Client: My target is a bacterial DUF1273 family protein, possibly just one domain of it: MREQTCCFTGHRKISSAEQAEIIDKLKNVIDDLCQRGIRYYGAGGAIGFDTLAAKAVLAMKEKYPGIKLILVFPCLDQTRRWNQRDIEVYERIKSCADKIVYTSQKYTTGCMHKRNRHLVDNSSVCVCYMNKASGGTAYTVRYAQEQGLKIINIA

My starting design is an 85-residue minibinder: MTLKEGAKKLQEAGIEAYPGFADKKDVIAIKITDRNGEERLIALNEYALLENLDGAEIDPELVQLVMEADDLEEAVDAIIEYAKQ

Computed backbone of the complex, before any changes:
């Protein structure tokens, strides 16, 4: 249900110094959203913020066992060219997800934006990590604003 | 980085690129040789979205590199790295 769904969007490159603060902020935001009745948490499968968000949702299942992690992937072979460590993290998170959606079969020119629109279109809240004016995160946040979502930027 | 600055950075790396206008938006129009030796005309906008300008499928390797970029500068750098291969 859209009204009970949050999506996440953010940058792929996050320094080690920033990760701990972002994880704490994510847990606090998810805790607040859970108390407000948000039950479905949608994340992409990308390295960086998507991964941190998915891990935070899974961690928060300890306190809120009824919440769901929904992974929305842009294509079947998203992890091509990734190193083995990143693939292992991706597969571990994927194995713990409550639902998996693929919005395209192949890496096409629009697949990332199609995935991001799917996340936004099925959500009422967008939690983002955005400190850049261009790129895919900026696109997704602007689209979410246009669609009337509540925006929470933890950057 | 602006689209004009991105075009200049591509040019400095030896890639034919120009500020342009495609599908009702400002872009960098780029001529690049893919891994099969085929010359491709592509467009890159400020959201790091790639589009073909010649109707041919863009190499999935290039698409992945660009779509994983967090901003325009990273997308431009990815195209430069792809062209070096």
């Amino acid at each position: 249900m859209r009204e009970q769904t949050c999506c996440f969007t953010g940058h792929r490159k996050i320094s080690s110094a920033e990760q701990a603060e972002i994880i704490d902020k994510l847990k606090n935001v998810i805790d607040d959203l859970c108390q407000r009745g948000i039950r479905y948490y949608g994340a992409g499968g990308a390295i960086g913020f998507d991964t941190l968000a998915a891990k935070a949702v899974l961690a928060m299942k300890e306190k809120y066992p009824g919440i769901k992690l929904i992974l929305v992937f842009p294509c079947l072979d998203q992890t091509r060219r990734w190193n083995q460590r990143d693939i292992e993290v991706y597969e571990r998170i994927k194995s713990c997800a409550d639902k998996i959606v693929y919005t395209s079969q192949k890496y096409t020119t629009g697949c990332m934006h199609k995935r991001n629109r799917h996340l936004v279109d099925n959500s009422s809240v967008c939690v983002c990590y955005m400190n850049k004016a261009s790129g895919g995160t900026a696109y997704t946040v602007r689209y979410a604003q246009e669609q009337g979502l509540k925006i929470i930027n933890i950057a | 980085m602006t689209l004009k600055e991105g075009a200049k950075k591509l040019q400095e790396a030896g890639i034919e690129a120009y500020p342009g206008f495609a599908d009702k938006k400002d872009v960098i129009a780029i001529k690049i040789t893919d891994r099969n030796g085929e010359e491709r005309l592509i467009a890159l906008n400020e959201y790091a979205l790639l589009e073909n300008l010649d109707g041919a499928e863009i190499d999935p390797e290039l698409v992945q590199l660009v779509m994983e970029a967090d901003d325009l500068e990273e997308a431009v750098d990815a195209i430069i790295e792809y062209a070096k291969q």

How does it sit?

Consultant: The structures and effects I describe are computed by a model, so they are plausible but untested by experiment. The binder's second helix lies along target Arg80, Arg81, Tyr107, Thr109 and Met112. Binder Asp70, Asp71 and Glu74, just after that helix, meet a basic patch containing target Arg12, Lys13 and Lys132. A separate binder loop, carrying Glu46 and Tyr47, reaches target Gly135 and the helix that follows it.

Client: Binder Tyr47 packs against target Ala138, Tyr139 and Arg142, and hydrogen-bonds to that arginine. What does Y47E do?

Consultant: It is expected to reduce affinity, and the model finds no convincing placement for the binder. Glutamate could pair with the arginine, but probably cannot replace the ring's broad contact with the helix.

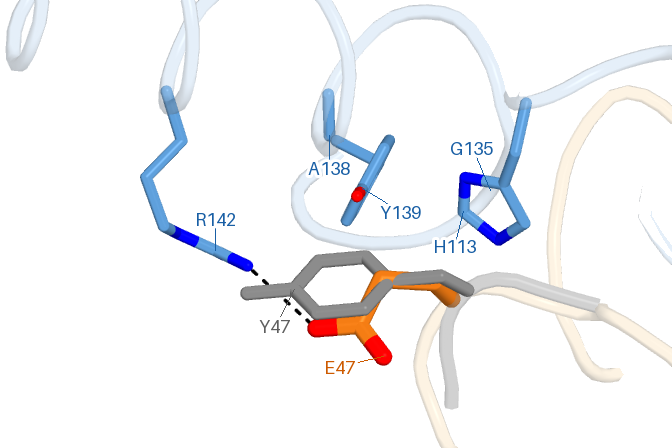
Y47E near target His113, Tyr139 and Arg142, with the old side chain gray, the new one orange and target residues blue. Each close-up shows one of several predicted models, with close polar atoms joined by dashes; the discussion ignores those that don't recur across predictions.

Client: What about I58L, where the isoleucine rests on target Thr109?

Consultant: Predicted binding is unchanged. Leucine makes the same contact, as suits a similar hydrophobic residue, though binder Glu46 loses its backbone hydrogen bond to target Gly135. The starting design remains the incumbent, the best so far, on which each edit is made.

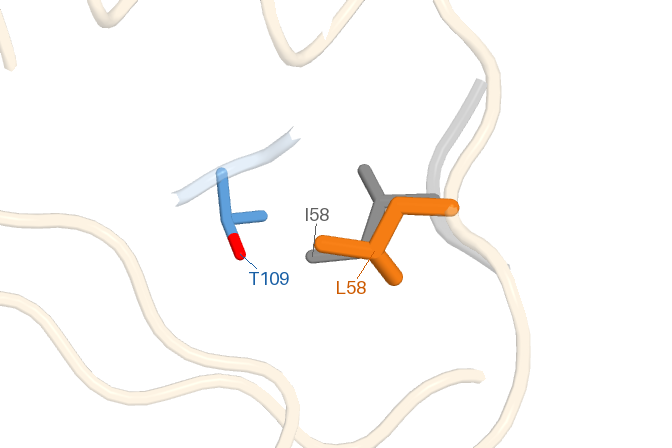
I58L beside target Thr109.

Client: Suppose Y47T replaces the ring on the target helix, while M67F replaces the methionine lying against target Met112.

Consultant: That is a predicted loss, with no reliable bound arrangement. Removing the tyrosine may again be responsible, but the phenylalanine's effect cannot be separated from it.

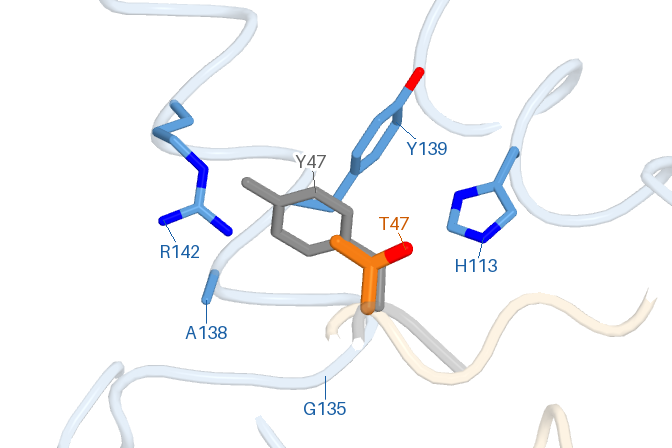
Y47T with target Ala138, Tyr139 and Arg142.

Client: And M67E, changing only that neighbor of target Met112?

Consultant: It is expected to enhance affinity greatly, and this design becomes the incumbent. Glu67 still touches target Met112, adds packing on Thr109 and hydrogen-bonds to the Gly110 backbone. The backbone of binder Tyr47 also bonds to target His113. A carboxylate can accept a hydrogen bond from an exposed backbone amide far better than methionine can, which likely explains the gain.

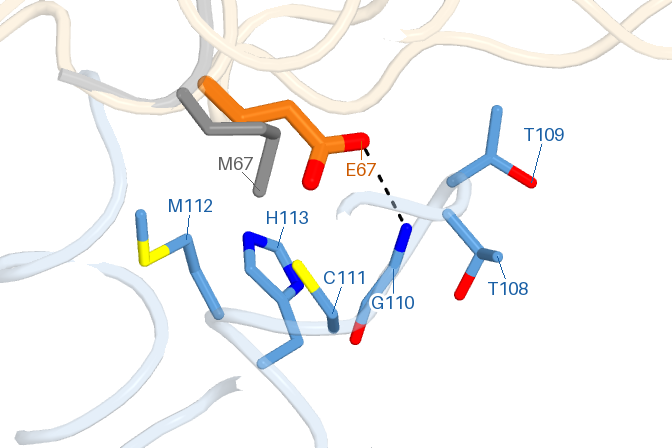
M67E among target Thr109, Gly110 and Met112.

Client: Binder Pro60 only grazes target Arg80 and Tyr107, while Glu61 forms salt bridges with target Arg80 and Arg81. How do P60V and E61D fare together?

Consultant: Predicted binding is improved, so both are carried forward. Val60 packs against target Arg80 and Tyr107, and Asp61 keeps the salt bridges. Binder Glu46 gains a salt bridge to target Arg142, while Glu68 loses a backbone hydrogen bond to target Arg12. Closer packing with the charge preserved is a plausible reason, but neither edit is tested alone.

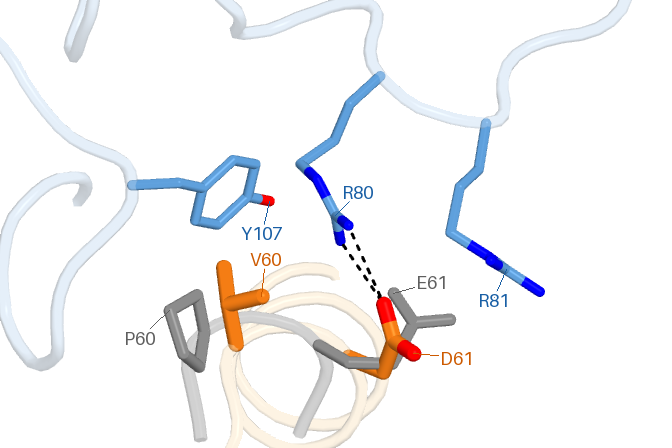
P60V and E61D facing target Arg80, Arg81 and Tyr107.

Client: Binder Leu49 now just brushes target Gly110 and His113, and Leu50 brushes target Thr109. What happens with L49Y and L50H?

Consultant: Predicted binding is reduced, so both leucines stay. Tyr49 packs on target His113, Gly136 and Tyr139 and hydrogen-bonds to Asn116, while His50 bonds to target Thr109. However, the backbone bonds from binder Glu46 to target Gly135 and from Tyr47 to target His113 disappear. The larger side chains may make their contacts by displacing the neighboring loop.

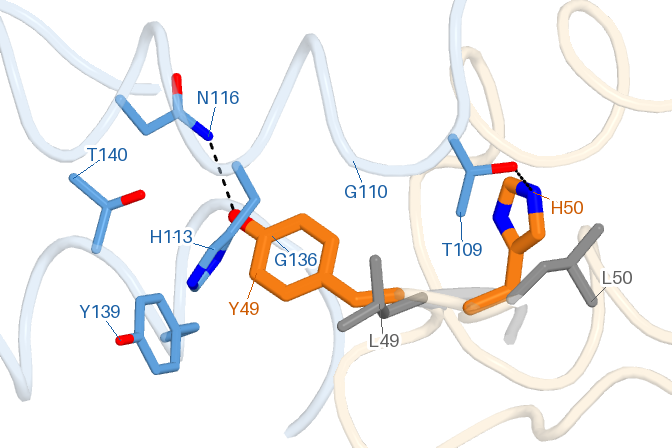
L49Y and L50H near target Thr109, His113, Asn116 and Tyr139.

Client: What about Y47R? The tyrosine now bonds to target His113 through its backbone, besides contacting Ala138, Tyr139 and Arg142.

Consultant: The result is a large predicted loss, and the model cannot dock the design with confidence. Arginine gives up the aromatic ring and would put a positive charge beside target Arg142, both likely penalties.

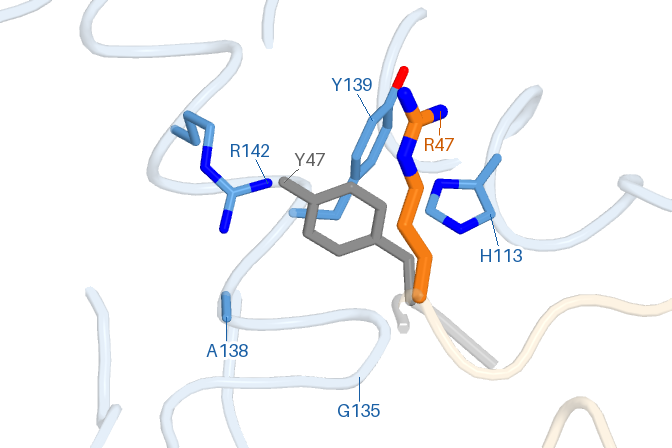
Y47R with target His113, Tyr139 and Arg142.

Client: Binder Val63 packs on target Tyr107 and Thr109. Does V63L matter?

Consultant: Predicted binding is about the same, and the incumbent stands. Leucine also reaches target Thr108, but binder Ile58 and Glu67 stop packing on target Thr109, and Glu68 loses its hydrogen bond to target Tyr107. These changes may cancel out.

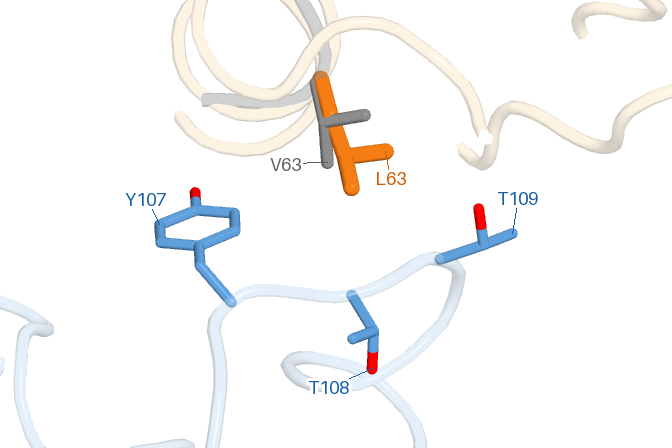
V63L against target Tyr107, Thr108 and Thr109.

Client: And A56V, at a loop position with no lasting contact with the target?

Consultant: No change in affinity is expected. Valine does not engage the target either, and the edit is not kept.

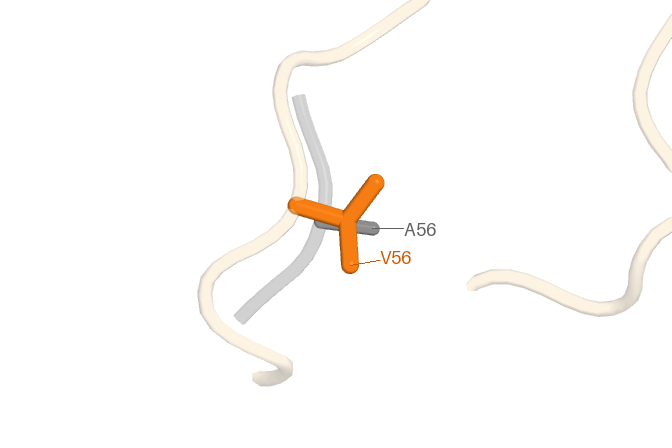
A56V, with no target residue close enough to draw.

Client: Binder Asp71 packs against target Lys132 and forms a salt bridge with it. What does D71Q do?

Consultant: It is expected to reduce affinity. Glutamine retains the packing but not the salt bridge, and although binder Glu68 regains its backbone bond to target Arg12, that does not seem to compensate. The negative charge probably matters here, so aspartate stays.

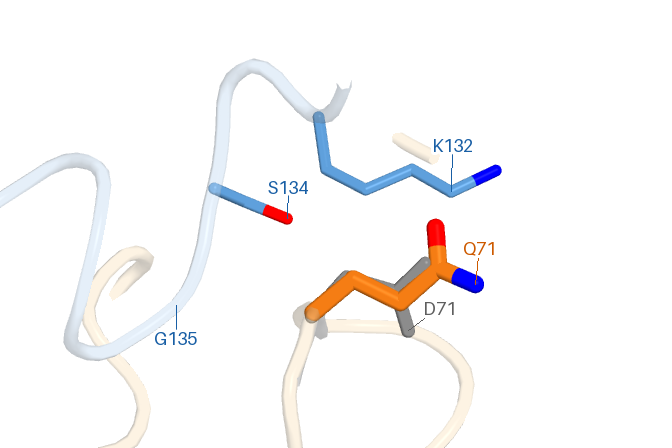
D71Q beside target Lys132, Ser134 and Gly135.

Client: Binder Glu46 has a backbone bond to target Gly135 and a salt bridge to Arg142, while Glu51 makes no consistent contact. What about E46I with E51L?

Consultant: Together they give a predicted gain and become the incumbent. Ile46 keeps the backbone bond and packs on target Ser134. The salt bridge goes, as does the packing of binder Tyr47 on target Arg142, and Leu51 stays clear of the target. That bridge appears dispensable, but the benefit could come from the new packing or from an effect within the binder.

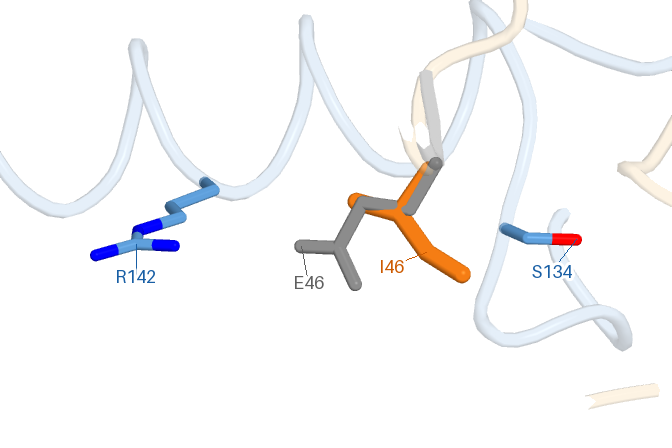
E46I near target Ser134 and Arg142.

Client: What does V63L do on this incumbent, where the valine still touches target Tyr107 and Thr109?

Consultant: Again, predicted binding is unchanged, and valine stays. Leucine adds target Thr108, while binder Ile58 and Glu67 lose their packing on target Thr109. It looks like a similar exchange of contacts.

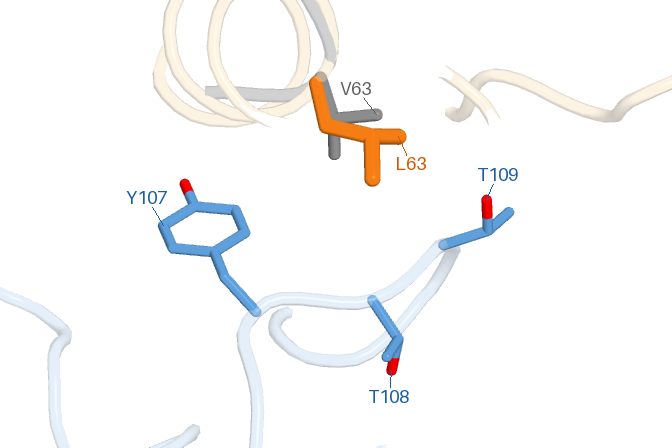
V63L alongside target Tyr107, Thr108 and Thr109.

Client: Binder Asn52 is assigned to a strand and has no persistent target contact. How does N52P fare?

Consultant: It is expected to enhance affinity, and it joins the incumbent. Proline makes no steady contact either, so the interface does not explain the result. It might stiffen the binder's backbone in a useful shape, but that is conjecture.

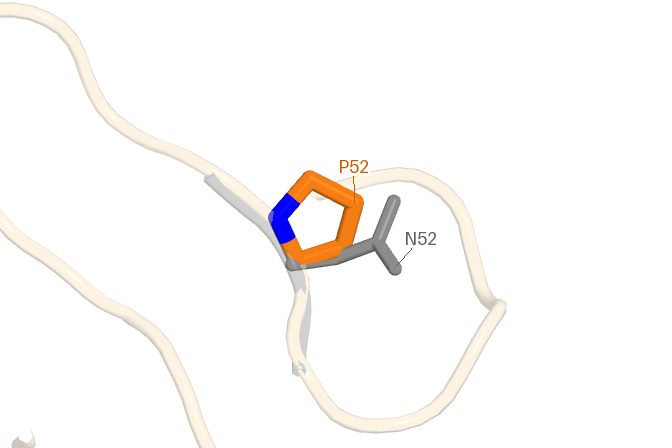
N52P, with no target residue within drawing range.

Client: Consider I58N with D70H. The isoleucine touches target Thr109. The aspartate packs on target His11, Arg12 and Lys132 and hydrogen-bonds to the backbone of Arg12 and Lys13.

Consultant: Predicted binding is sharply reduced, with no dependable placement on the target. I suspect the loss of Asp70, since a small carboxylate suits backbone amides in a basic patch and histidine is bulkier and lacks that charge. The asparagine could also contribute.

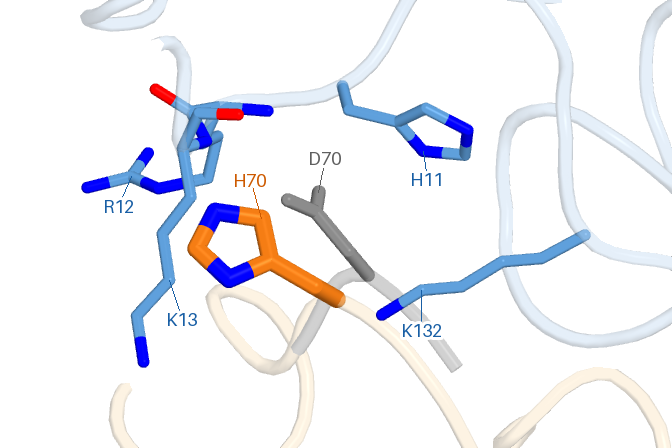
D70H among target His11, Arg12, Lys13 and Lys132.

Client: What if D70P replaces that same aspartate, and D71Y replaces the salt-bridge partner of target Lys132?

Consultant: This is also a large predicted loss, and the binding geometry is uncertain. Both negative charges leave the basic patch, and proline cannot make the aspartate's side-chain hydrogen bonds. Either edit could be costly, so both aspartates remain.

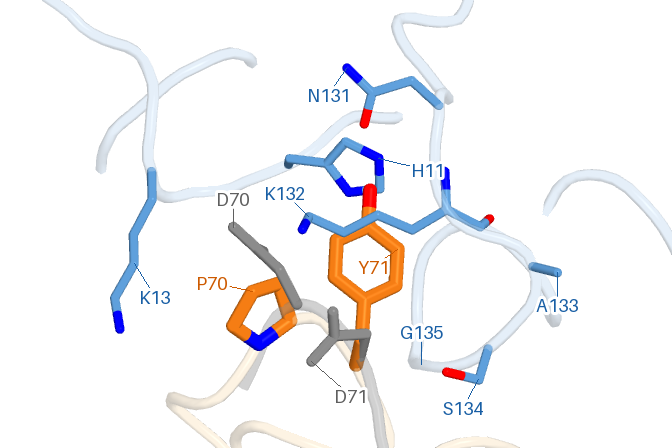
D70P and D71Y overlaid on the incumbent's pose, near target His11, Lys13 and Lys132.

Client: Binder Leu65 lies in the second helix without regularly touching the target. What about L65M?

Consultant: Expected affinity stays level, and the edit is set aside. Methionine reaches target Arg81, and binder Gln64 moves its hydrogen bond from the backbone of target Arg80 to that of Gln78. The added contact seems to be worth little.

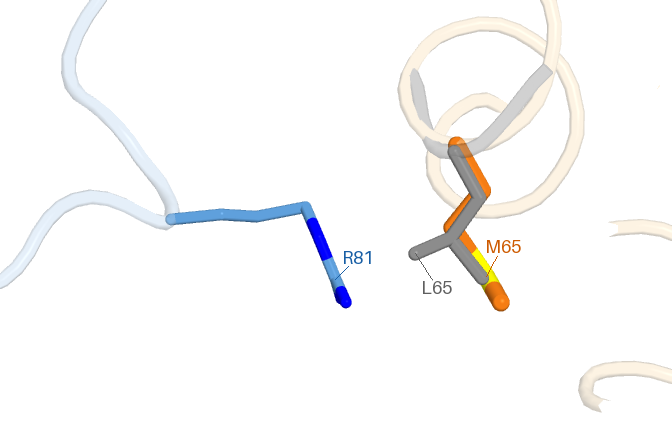
L65M next to target Arg81.

Client: How about A48N combined with V63L? The alanine skims target Gly135, and the valine rests on target Tyr107 and Thr109.

Consultant: The pair is a predicted gain and makes the new incumbent. Asn48 packs on target Gly135, and Leu63 extends to target Thr108. Binder Glu68 gains a backbone bond to target Arg12 and packing on Tyr107 and Met112, while binder Leu49 and Ile58 lose touch with target His113 and Thr109, respectively. Since V63L alone is neutral in earlier designs, Asn48 probably contributes, although it may need the leucine.

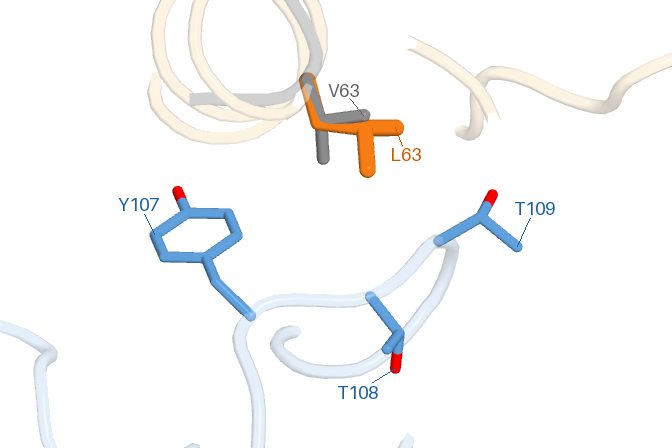
V63L with target Tyr107, Thr108 and Thr109.

Client: With Leu63 lying across target Tyr107, Thr108 and Thr109, what does L63H do?

Consultant: Predicted binding is reduced, so leucine stays. Histidine keeps target Tyr107 and Thr109 but misses Thr108. Binder Gln64 gains packing on target Arg81, yet binder Gln64, Glu67 and Glu68 lose hydrogen bonds to target Arg80, Gly110 and Arg12, respectively. A flat, polar ring may seat the helix less well than valine or leucine does.

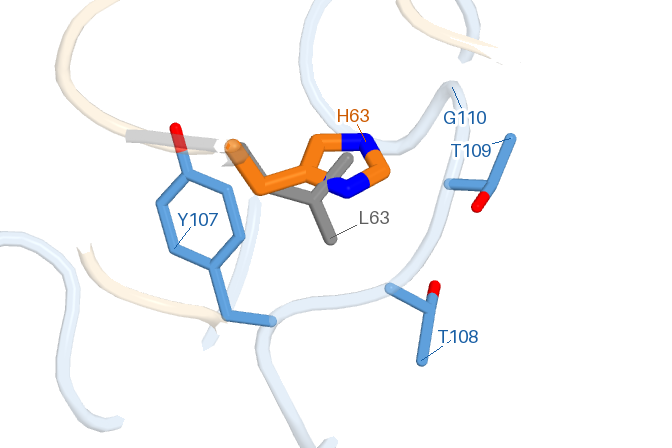
L63H near target Tyr107, Thr109 and Gly110.

Client: And Y47E with E68D? The tyrosine contacts target His113, Ala138, Tyr139 and Arg142. The glutamate packs on target Arg12, Tyr107 and Met112, and hydrogen-bonds to Tyr107 and, through its backbone, Arg12.

Consultant: They are expected to reduce affinity greatly. Glu47 keeps target His113 and Tyr139 and forms a salt bridge with Arg142, but loses Ala138. Asp68 retains only its packing on target Arg12. The new bridge probably cannot make up for the missing ring and the shorter reach at position 68, though the share of each is unknown.

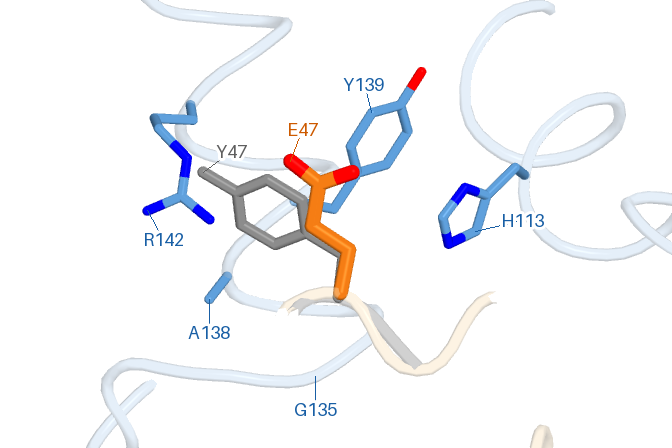
Y47E facing target His113, Tyr139 and Arg142.

Client: Which design is best overall?

Consultant: It is the incumbent carrying E46I, A48N, E51L, N52P, P60V, E61D, V63L and M67E. The model places it confidently and predicts far stronger binding than for the start. Its sequence is: MTLKEGAKKLQEAGIEAYPGFADKKDVIAIKITDRNGEERLIALNIYNLLLPLDGAEIDVDLLQLVEEADDLEEAVDAIIEYAKQ

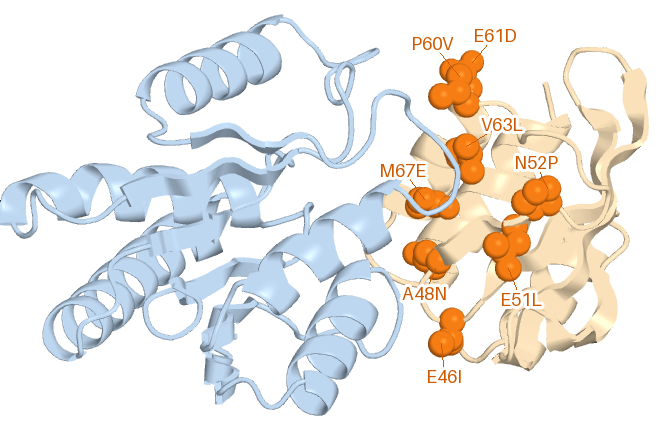
The final complex, with the target pale blue, the binder pale orange and side chains that differ from the start shown as orange spheres.

Client: What does this target want from a binder?

Consultant: The predictions favor acidic side chains that meet the target's basic residues and exposed backbone. Binder Glu67 bonds to target Gly110, Asp70 to the backbone of target Arg12 and Lys13, and Asp71 pairs with target Lys132. Binder Asp61 and Glu74 add salt bridges to target Arg80 and Lys13, and Glu68 appears to need its length to reach target Tyr107.

They also favor tyrosine at binder position 47, against target Ala138, Tyr139 and Arg142, and valine or leucine at 63, over target Tyr107 and Thr109. Binder Val60, Ile46 and Asn48 supply further packing, though each is supported only as part of a pair. Proline at 52 is favored for reasons the contacts do not reveal.

The predictions argue against replacing Tyr47 with a charged or small residue, removing the acids at 70 and 71, putting histidine at 63, or placing aromatic rings at both 49 and 50. Extra contacts do not reliably improve predicted binding, especially when they come at the cost of existing backbone hydrogen bonds.